Q: What surface of the target does this minibinder cover? The target is a HIT domain-containing protein from Pseudomonadota.

Target sequence: MIDACCPLCDLDEKSGLWANKDCLVVSAQAAGVGTICRVVWRNHVREMSDLGPTERCAFMDTVFAVEAAMRRHGRPVKMNLASLGNLVPHLHWHVIPRYEDDAYFPDAIWAAARRPGAEHLLSDELLRGALCEVLGQPPKSRL

Starting binder: GLTRAEQRKLSRDARNAINTFKKYQRQGLLTKQDIANLAAAKVALARGDFAVLKPVYAKMFKSMQKIAQKLNRQLQ

A model of the two together, with the target as the first chain:
Amino acid sequence: MIDACCPLCDLDEKSGLWANKDCLVVSAQAAGVGTICRVVWRNHVREMSDLGPTERCAFMDTVFAVEAAMRRHGRPVKMNLASLGNLVPHLHWHVIPRYEDDAYFPDAIWAAARRPGAEHLLSDELLRGALCEVLGQPPKSRL
Amino acid sequence: GLTRAEQRKLSRDARNAINTFKKYQRQGLLTKQDIANLAAAKVALARGDFAVLKPVYAKMFKSMQKIAQKLNRQLQ
Repeated sequence: MIDACCPLCDLDEKSGLWANKDCLVVSAQAAGVGTICRVVWRNHVREMSDLGPTERCAFMDTVFAVEAAMRRHGRPVKMNLASLGNLVPHLHWHVIPRYEDDAYFPDAIWAAARRPGAEHLLSDELLRGALCEVLGQPPKSRL
Repeated sequence: GLTRAEQRKLSRDARNAINTFKKYQRQGLLTKQDIANLAAAKVALARGDFAVLKPVYAKMFKSMQKIAQKLNRQLQ
């Protein structure tokens, strides 16, 4: 289902890091942190429990692959995983590498900043390569 | 005065704030006062003038917090 008012329903997979028939991985820049990723379920589904068991497992496998890629290349002190959606109720996970010198550590990235922070950047090219190594090449049926 | 440790922390934080403000400037996110504070902070940091740097940094940090909050709200 596509909702024309939802910014996640019509994301362009060509600008993403990785995709399959069910989900899309995109990068974003979080102020005071640097590069984060979002793993977005393609259909407009609100909650993880709205997915069947096979879909839930596959979705989380993608989330964990993104986590592994960011751990390998960013070497953060901790990863944060968050599925919020209060503003955009379309199922997605934030995958957020955390560093002691980011703006918020040890608080969540939506808290008040503690310091200006050093932003830690990971290029889309690097992340695409790392994701393909773990998940294989994206299916081309969506090009 | 600031201790040596406090001077090192202020220098580090001011460097990070300057880098962030340069990014925000390229994105058109700074006010005229923010641009003036950026310029003053760069000069004060280069001179090691902590008496000038500390209050300018405090103004920059308050502005950074507001801008960052707006930007990160869009990610939620």

A: It covers mostly loops, notably the target's stretch from Ala113 to Glu119, and reaches strand residues such as Ala30 and His94. All structures and effects on binding here are computed, not measured.

Q: What comes of N16Y+Q65I in the first round? The binder's Asn16, in helix 1, rests on target Gly117, and its Gln65, in helix 3, hydrogen-bonds to the backbone of target Ala113.

A: The pair is expected to reduce affinity sharply. Tyr16 lies against target Pro116 and Ala118, while Ile65 only grazes Ala113. Losing the glutamine's hydrogen bond may contribute, though neither mutation is tested alone.

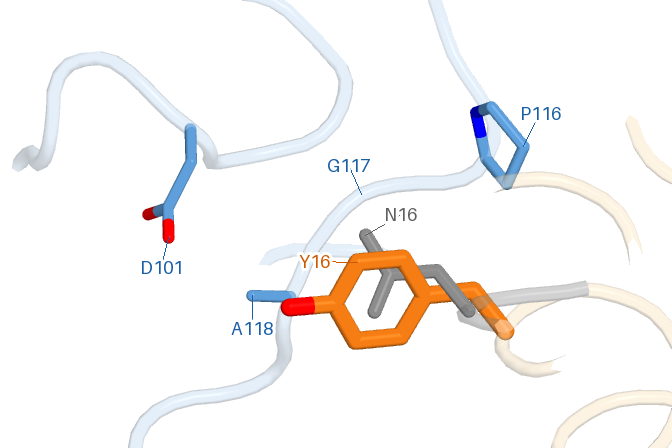
N16Y beside target Pro116, Gly117 and Ala118, with the old side chain gray, the new one orange and target residues blue. Here and below, any dashes link polar atoms that lie close in one sampled model; the discussion ignores those that don't recur across predictions.

Q: And N72H+L75V, in helix 3? Binder Asn72 sits against target Ala30 and Ala31 and hydrogen-bonds to Ala31, Tyr104 and Trp110. Binder Leu75 touches Ala30, and its backbone bonds to target His94.

A: A large drop in affinity is predicted. His72 keeps the Ala31 and Tyr104 bonds but loses the one to Trp110, and Val75 hardly reaches the target. A bulkier ring and a shorter side chain may both fit poorly.

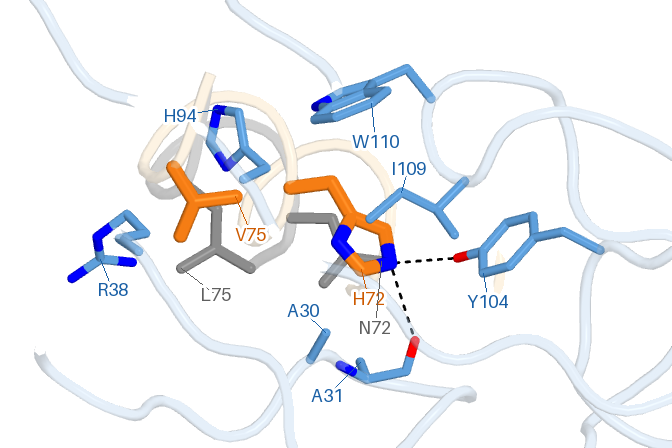
N72H+L75V among target Ala30, Ala31, His94, Tyr104 and Trp110.

Q: How about K23M+F61I? Lys23 in binder helix 1 forms a salt bridge with target Glu119, and Phe61 in helix 3 lies along target Ala113 through Pro116.

A: This is expected to reduce affinity greatly. The variant cannot be placed reliably, so its contacts are unknown. Removing both a positive charge and a broad aromatic face is a plausible cause.

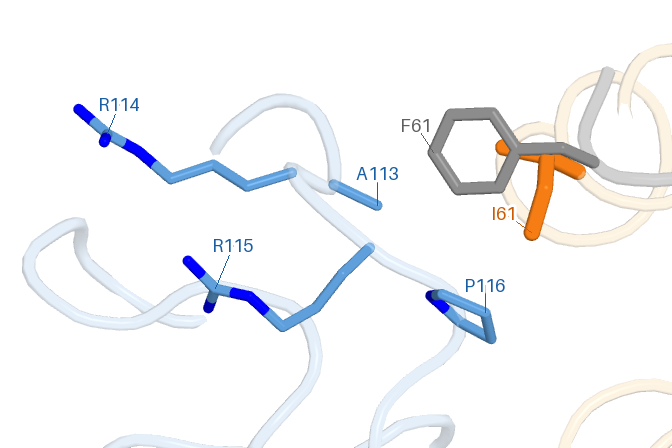
F61I next to target Ala113, Arg114, Arg115 and Pro116.

Q: What does D13A+Y57L+R73M+L75R do? The binder's Asp13 and Tyr57 touch target Pro116, its Arg73 touches target Leu87, and its Leu75 meets target Ala30.

A: Modelled affinity falls far below that of the start. No dependable binding arrangement emerges. Trimming side chains around the proline could hurt, as could putting a charge beside Ala30, but these effects cannot be separated.

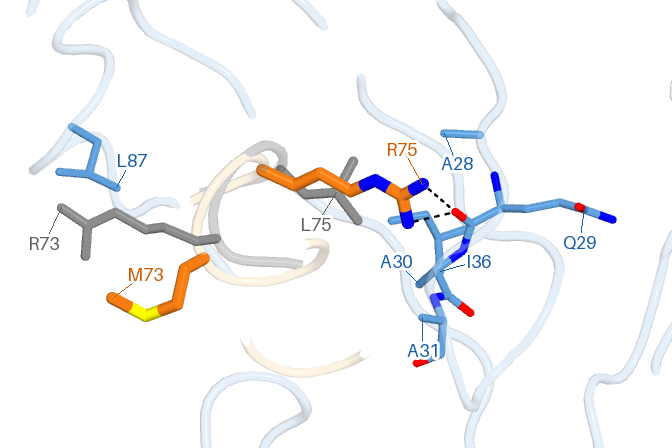
R73M+L75R near target Ala28, Ala30, Ile36 and Leu87.

Q: And F61Q+N72G+R73F+L75V? These binder residues respectively meet the target's Pro116 loop, its Ala31 and Tyr104 region, Leu87 and Ala30.

A: Again, the expected reduction in affinity is large, so the start remains the running best. The binder's placement is uncertain. It probably suffers from giving up an aromatic ring and a hydrogen-bonding amide together, and glycine can also loosen a helix.

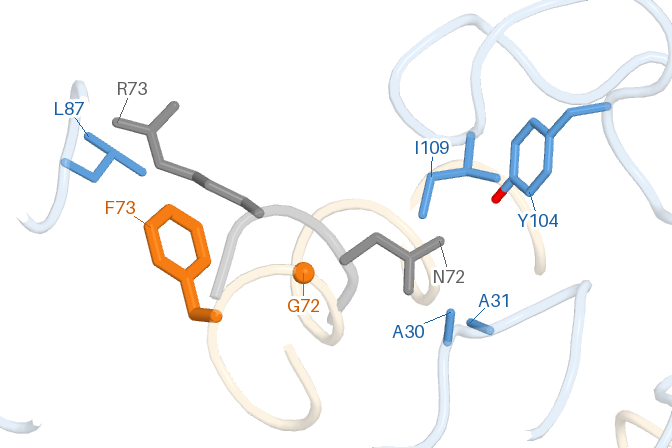
N72G+R73F, overlaid on the earlier design's pose, with target Ala31, Leu87 and Tyr104.

Q: What about K23R+F61Y, at the binder lysine paired with target Glu119 and the phenylalanine spanning target Ala113 to Pro116?

A: They are expected to reduce affinity steeply. Arg23 preserves the salt bridge, but Tyr61 covers only target Arg115 and Pro116. Binder Gln65 also loses its bond to Ala113, and binder Ala17 leaves Pro116. That suggests the added hydroxyl disturbs a close fit, although the arginine may share responsibility.

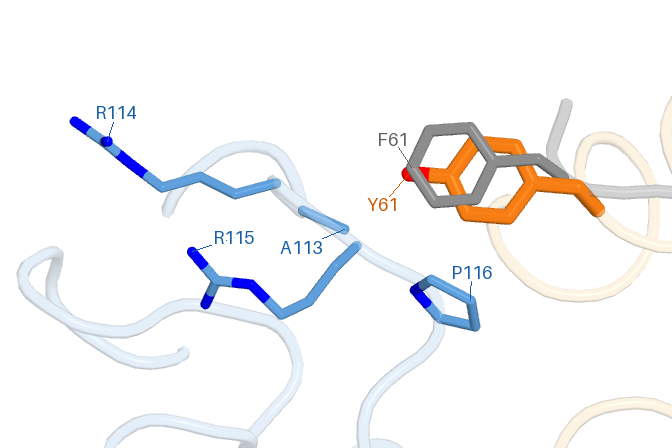
F61Y alongside target Ala113, Arg114, Arg115 and Pro116.

Q: How does A17L+M64Y fare? Ala17 in binder helix 1 and Met64 in helix 3 both touch target Pro116.

A: It is expected to enhance affinity and becomes the running best. Both new residues still meet Pro116, and Tyr64 adds contact with target Ala113 and a hydrogen bond to the Pro116 backbone, while binder Asn16 leaves target Gly117. A ring tipped with a hydroxyl seems suited to this loop's exposed backbone, but the gain belongs to the pair.

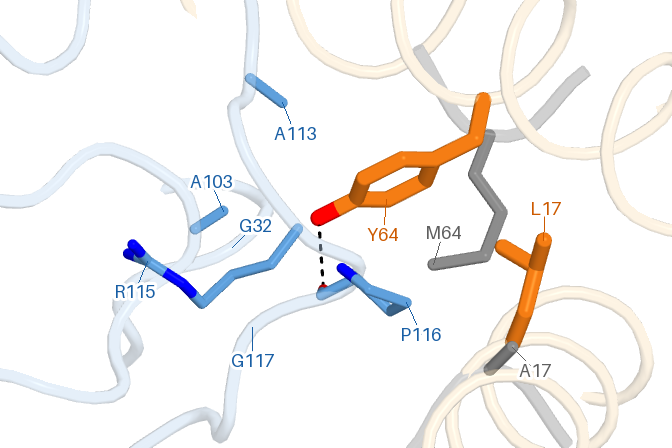
A17L+M64Y around target Ala103, Ala113, Pro116 and Gly117.

Q: From there, what does Y64E+N72M do? Binder Tyr64 has those loop contacts, and binder Asn72 now bonds to target Ile109 as well as Ala31, Tyr104 and Trp110.

A: Predicted affinity drops heavily. There is no trustworthy structure to read contacts from. Glutamate presumably suits an alanine and proline surface poorly, and methionine cannot reproduce the amide's hydrogen bonds.

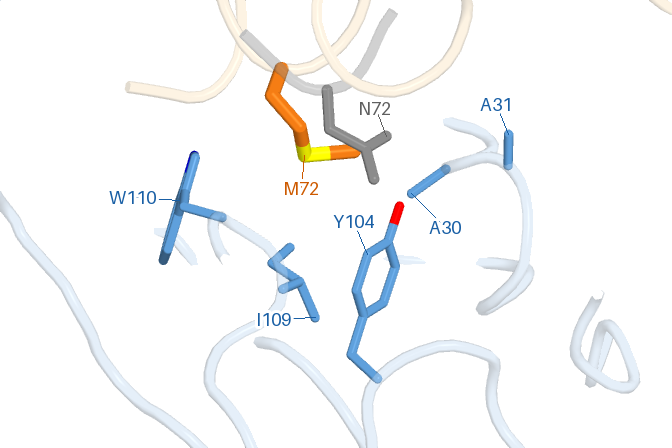
N72M amid target Ala31, Tyr104, Ile109 and Trp110.

Q: What about L17A+Y57H+A58D+A68S? Binder Leu17 and Tyr57 touch target Pro116. In helix 3, Ala58 has no stable target contact, and Ala68 just brushes target Ala31 and Tyr104.

A: The set is expected to enhance affinity, and all of it is carried forward, including the return to Ala17. Ser68 hydrogen-bonds to Tyr104, Ala17 and His57 touch Pro116, and Asp58 finds no steady partner. Binder Asn16 gains a bond to the Pro116 backbone as binder Tyr64 loses its own. Serine's small hydroxyl may help by reaching Tyr104 without crowding, though its share is not isolated.

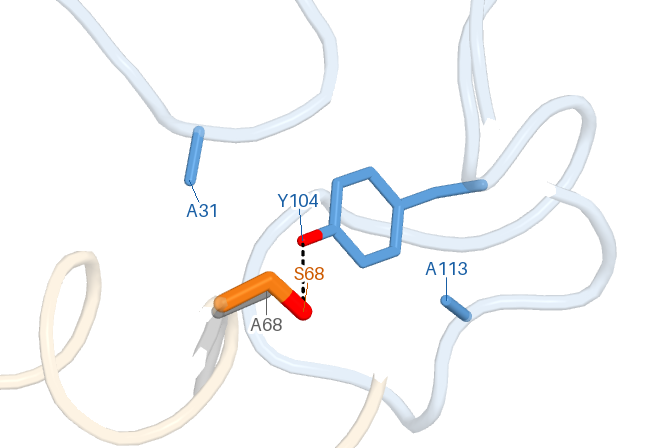
A68S with target Ala31, Tyr104 and Ala113.

Q: And D13E+N72Y? Binder Asp13 leans on target Pro116, while Asn72 holds its hydrogen bonds to target Ala31, Tyr104, Ile109 and Trp110.

A: Against the new running best, a major loss of affinity is expected. Glu13 still touches Pro116, but Tyr72 lacks the Tyr104 and Ile109 bonds. Binder Leu71 and Leu75 come away from target Ala31 and Ala30, suggesting that the large ring displaces this end of the helix.

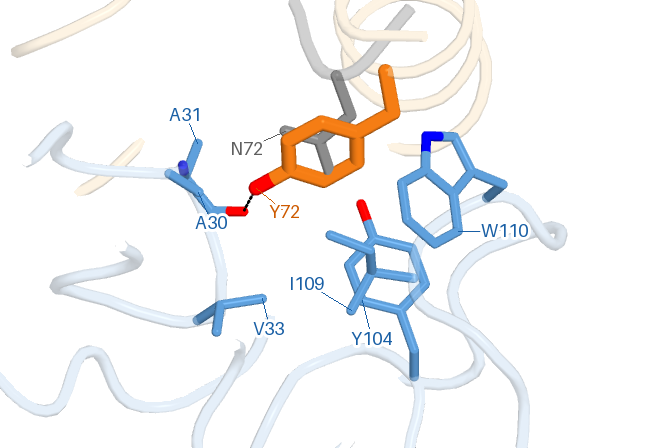
N72Y beside target Ala30, Ala31, Tyr104 and Ile109.

Q: What follows from N16W+T20N+F61E+Q76W? Binder Asn16 meets target Pro116 and Gly117, Thr20 skims Gly117, and Phe61 lines the same loop. The binder's terminal Gln76 rests on target Leu87 and Trp110.

A: Together they are expected to reduce affinity severely. The complex is too uncertain to assign new contacts. One likely cost is exchanging the phenylalanine's nonpolar face for a charge, in keeping with the other variants that replace it.

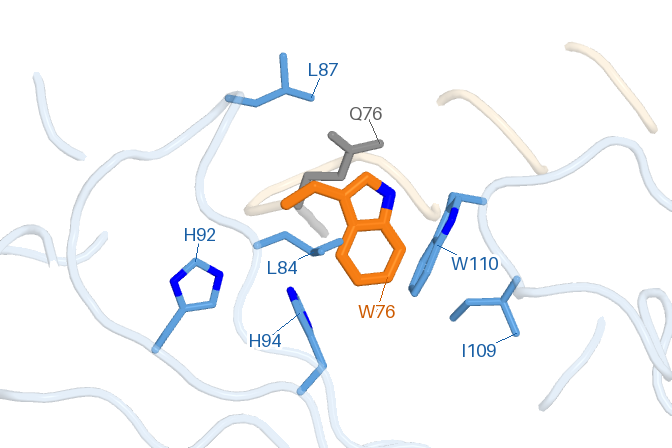
Q76W near target Leu84, Leu87, His92 and Trp110.

Q: How about K23R+N72S, changing the binder's salt bridge to target Glu119 and its amide between target Ala31, Tyr104 and Ile109?

A: Computed affinity is much lower. Arg23 keeps the bridge. Ser72 retains bonds to target Ile109 and Trp110 but not Ala31 or Tyr104, and binder Ser68 loses its Tyr104 bond too. Serine is probably too short to span the site, although Arg23 is never assessed alone.

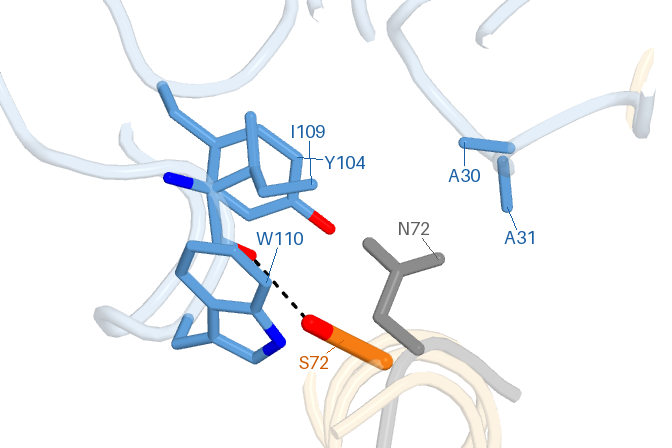
N72S among target Ala31, Tyr104, Ile109 and Trp110.

Q: What does N16L+L75Y bring? Binder Asn16 bonds to the backbone of target Pro116, and Leu75 touches target Ala30 while its backbone bonds to target His94.

A: Affinity is expected to stay about level, so the running best is unchanged. Leu16 touches Pro116 and target Ala118 without the hydrogen bond. Tyr75 spreads across target Ala28, Ala30, Ile36, Arg38, His94 and Trp110, and bonds to the Gln29 backbone. A gain there might offset a loss at position 16, or neither may matter much.

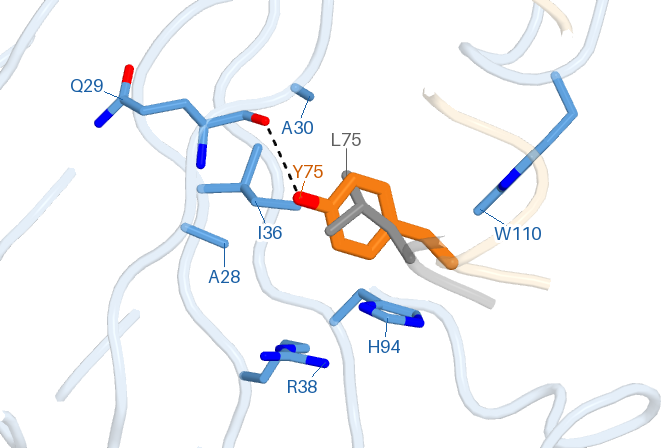
L75Y with target Ala28, Gln29, Ile36, Arg38 and His94.

Q: And N72I+Q76T? Binder Asn72 has its hydrogen-bond network around target Tyr104, and Gln76 contacts target Leu87 and Trp110.

A: This round is expected to reduce affinity, though not drastically. Ile72 nestles against target Ala30, Ile109 and Trp110 with no hydrogen bonds, Thr76 keeps only Trp110, and binder Ser68 loses its Tyr104 bond. Nonpolar contact may partly compensate for the missing network.

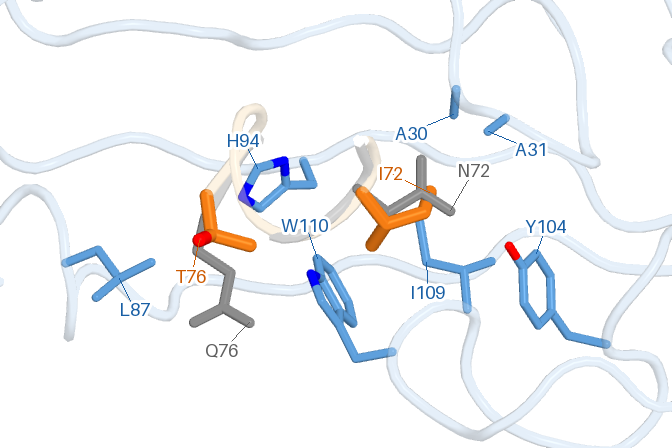
N72I+Q76T near target Ala30, Leu87, Tyr104, Ile109 and Trp110.

Q: What happens with N16W+Y64V? Binder Asn16 lies on target Pro116 and Gly117. Tyr64 now covers target Ala103, Ala113 and Pro116 and bonds to the Gly117 backbone.

A: The prediction is a much weaker affinity. Trp16 stays on the loop without a hydrogen bond, Val64 makes no lasting contact, and binder Ala17 and His57 lose Pro116. Valine seems too short to complete the enclosure around the proline, though tryptophan could also disturb it.

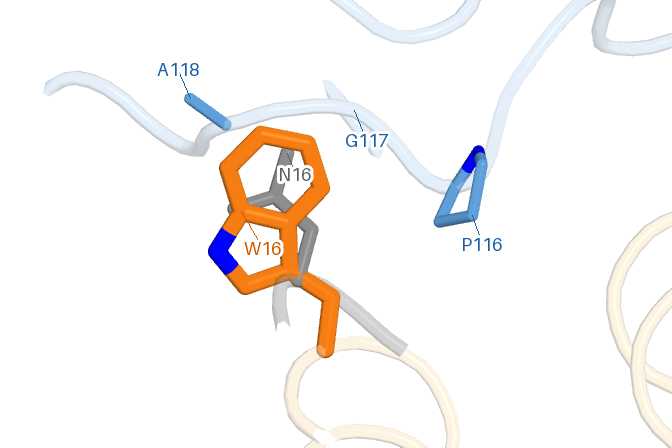
N16W against target Pro116, Gly117 and Ala118.

Q: How does T20S+Y24W do? In binder helix 1, Thr20 only grazes target Gly117, and Tyr24 does the same to target Ala31.

A: The pair is expected to enhance affinity and is kept. Ser20 lightly brushes target Glu119, and Trp24 still scarcely meets Ala31, so their own contacts do not explain the gain. The effect may be indirect, since binder Asn16 picks up target Ala118 and binder Gln76 picks up target Leu84.

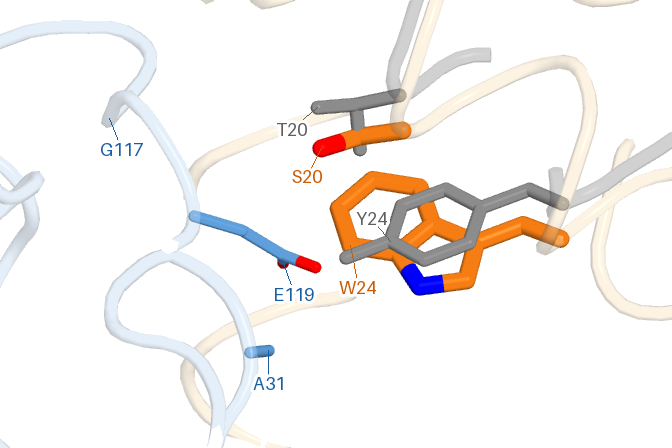
T20S+Y24W near target Ala31, Gly117 and Glu119.

Q: Which design ranks highest overall?

A: The one carrying T20S+Y24W+Y57H+A58D+M64Y+A68S, a combination expected to enhance affinity greatly over the start, with a confidently modelled interface.

Its sequence: GLTRAEQRKLSRDARNAINSFKKWQRQGLLTKQDIANLAAAKVALARGDFAVLKPVHDKMFKSYQKISQKLNRQLQ

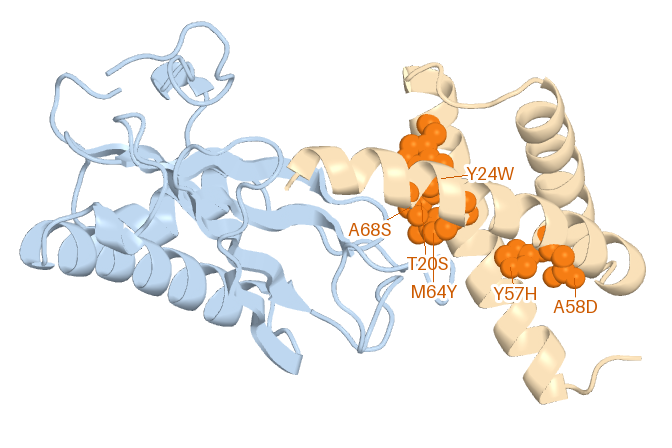
The whole final complex, with the target pale blue, the binder pale orange and side chains that differ from the start as orange spheres.

Q: What does this target want from a binder?

A: The predictions favor two anchoring regions. One surrounds target Pro116 with the binder's aromatic Phe61 and Tyr64, supported by Asp13, Asn16, Ala17 and His57. Nearby, binder Gln65 bonds to the loop backbone and Lys23 pairs with target Glu119. The other uses compact polar side chains, binder Ser68 and Asn72, to bond to target Tyr104, while binder Leu71, Leu75 and Gln76 cover adjacent nonpolar surface. Binder Ser20 and Trp24 are favored together for less clear reasons.

The predictions argue against replacing Phe61 or Asn72, even with similar residues, and against a short or charged side chain at binder position 64, though each of those mutations comes with others. Position 75 has room for tyrosine, but its extra contacts need not raise predicted affinity.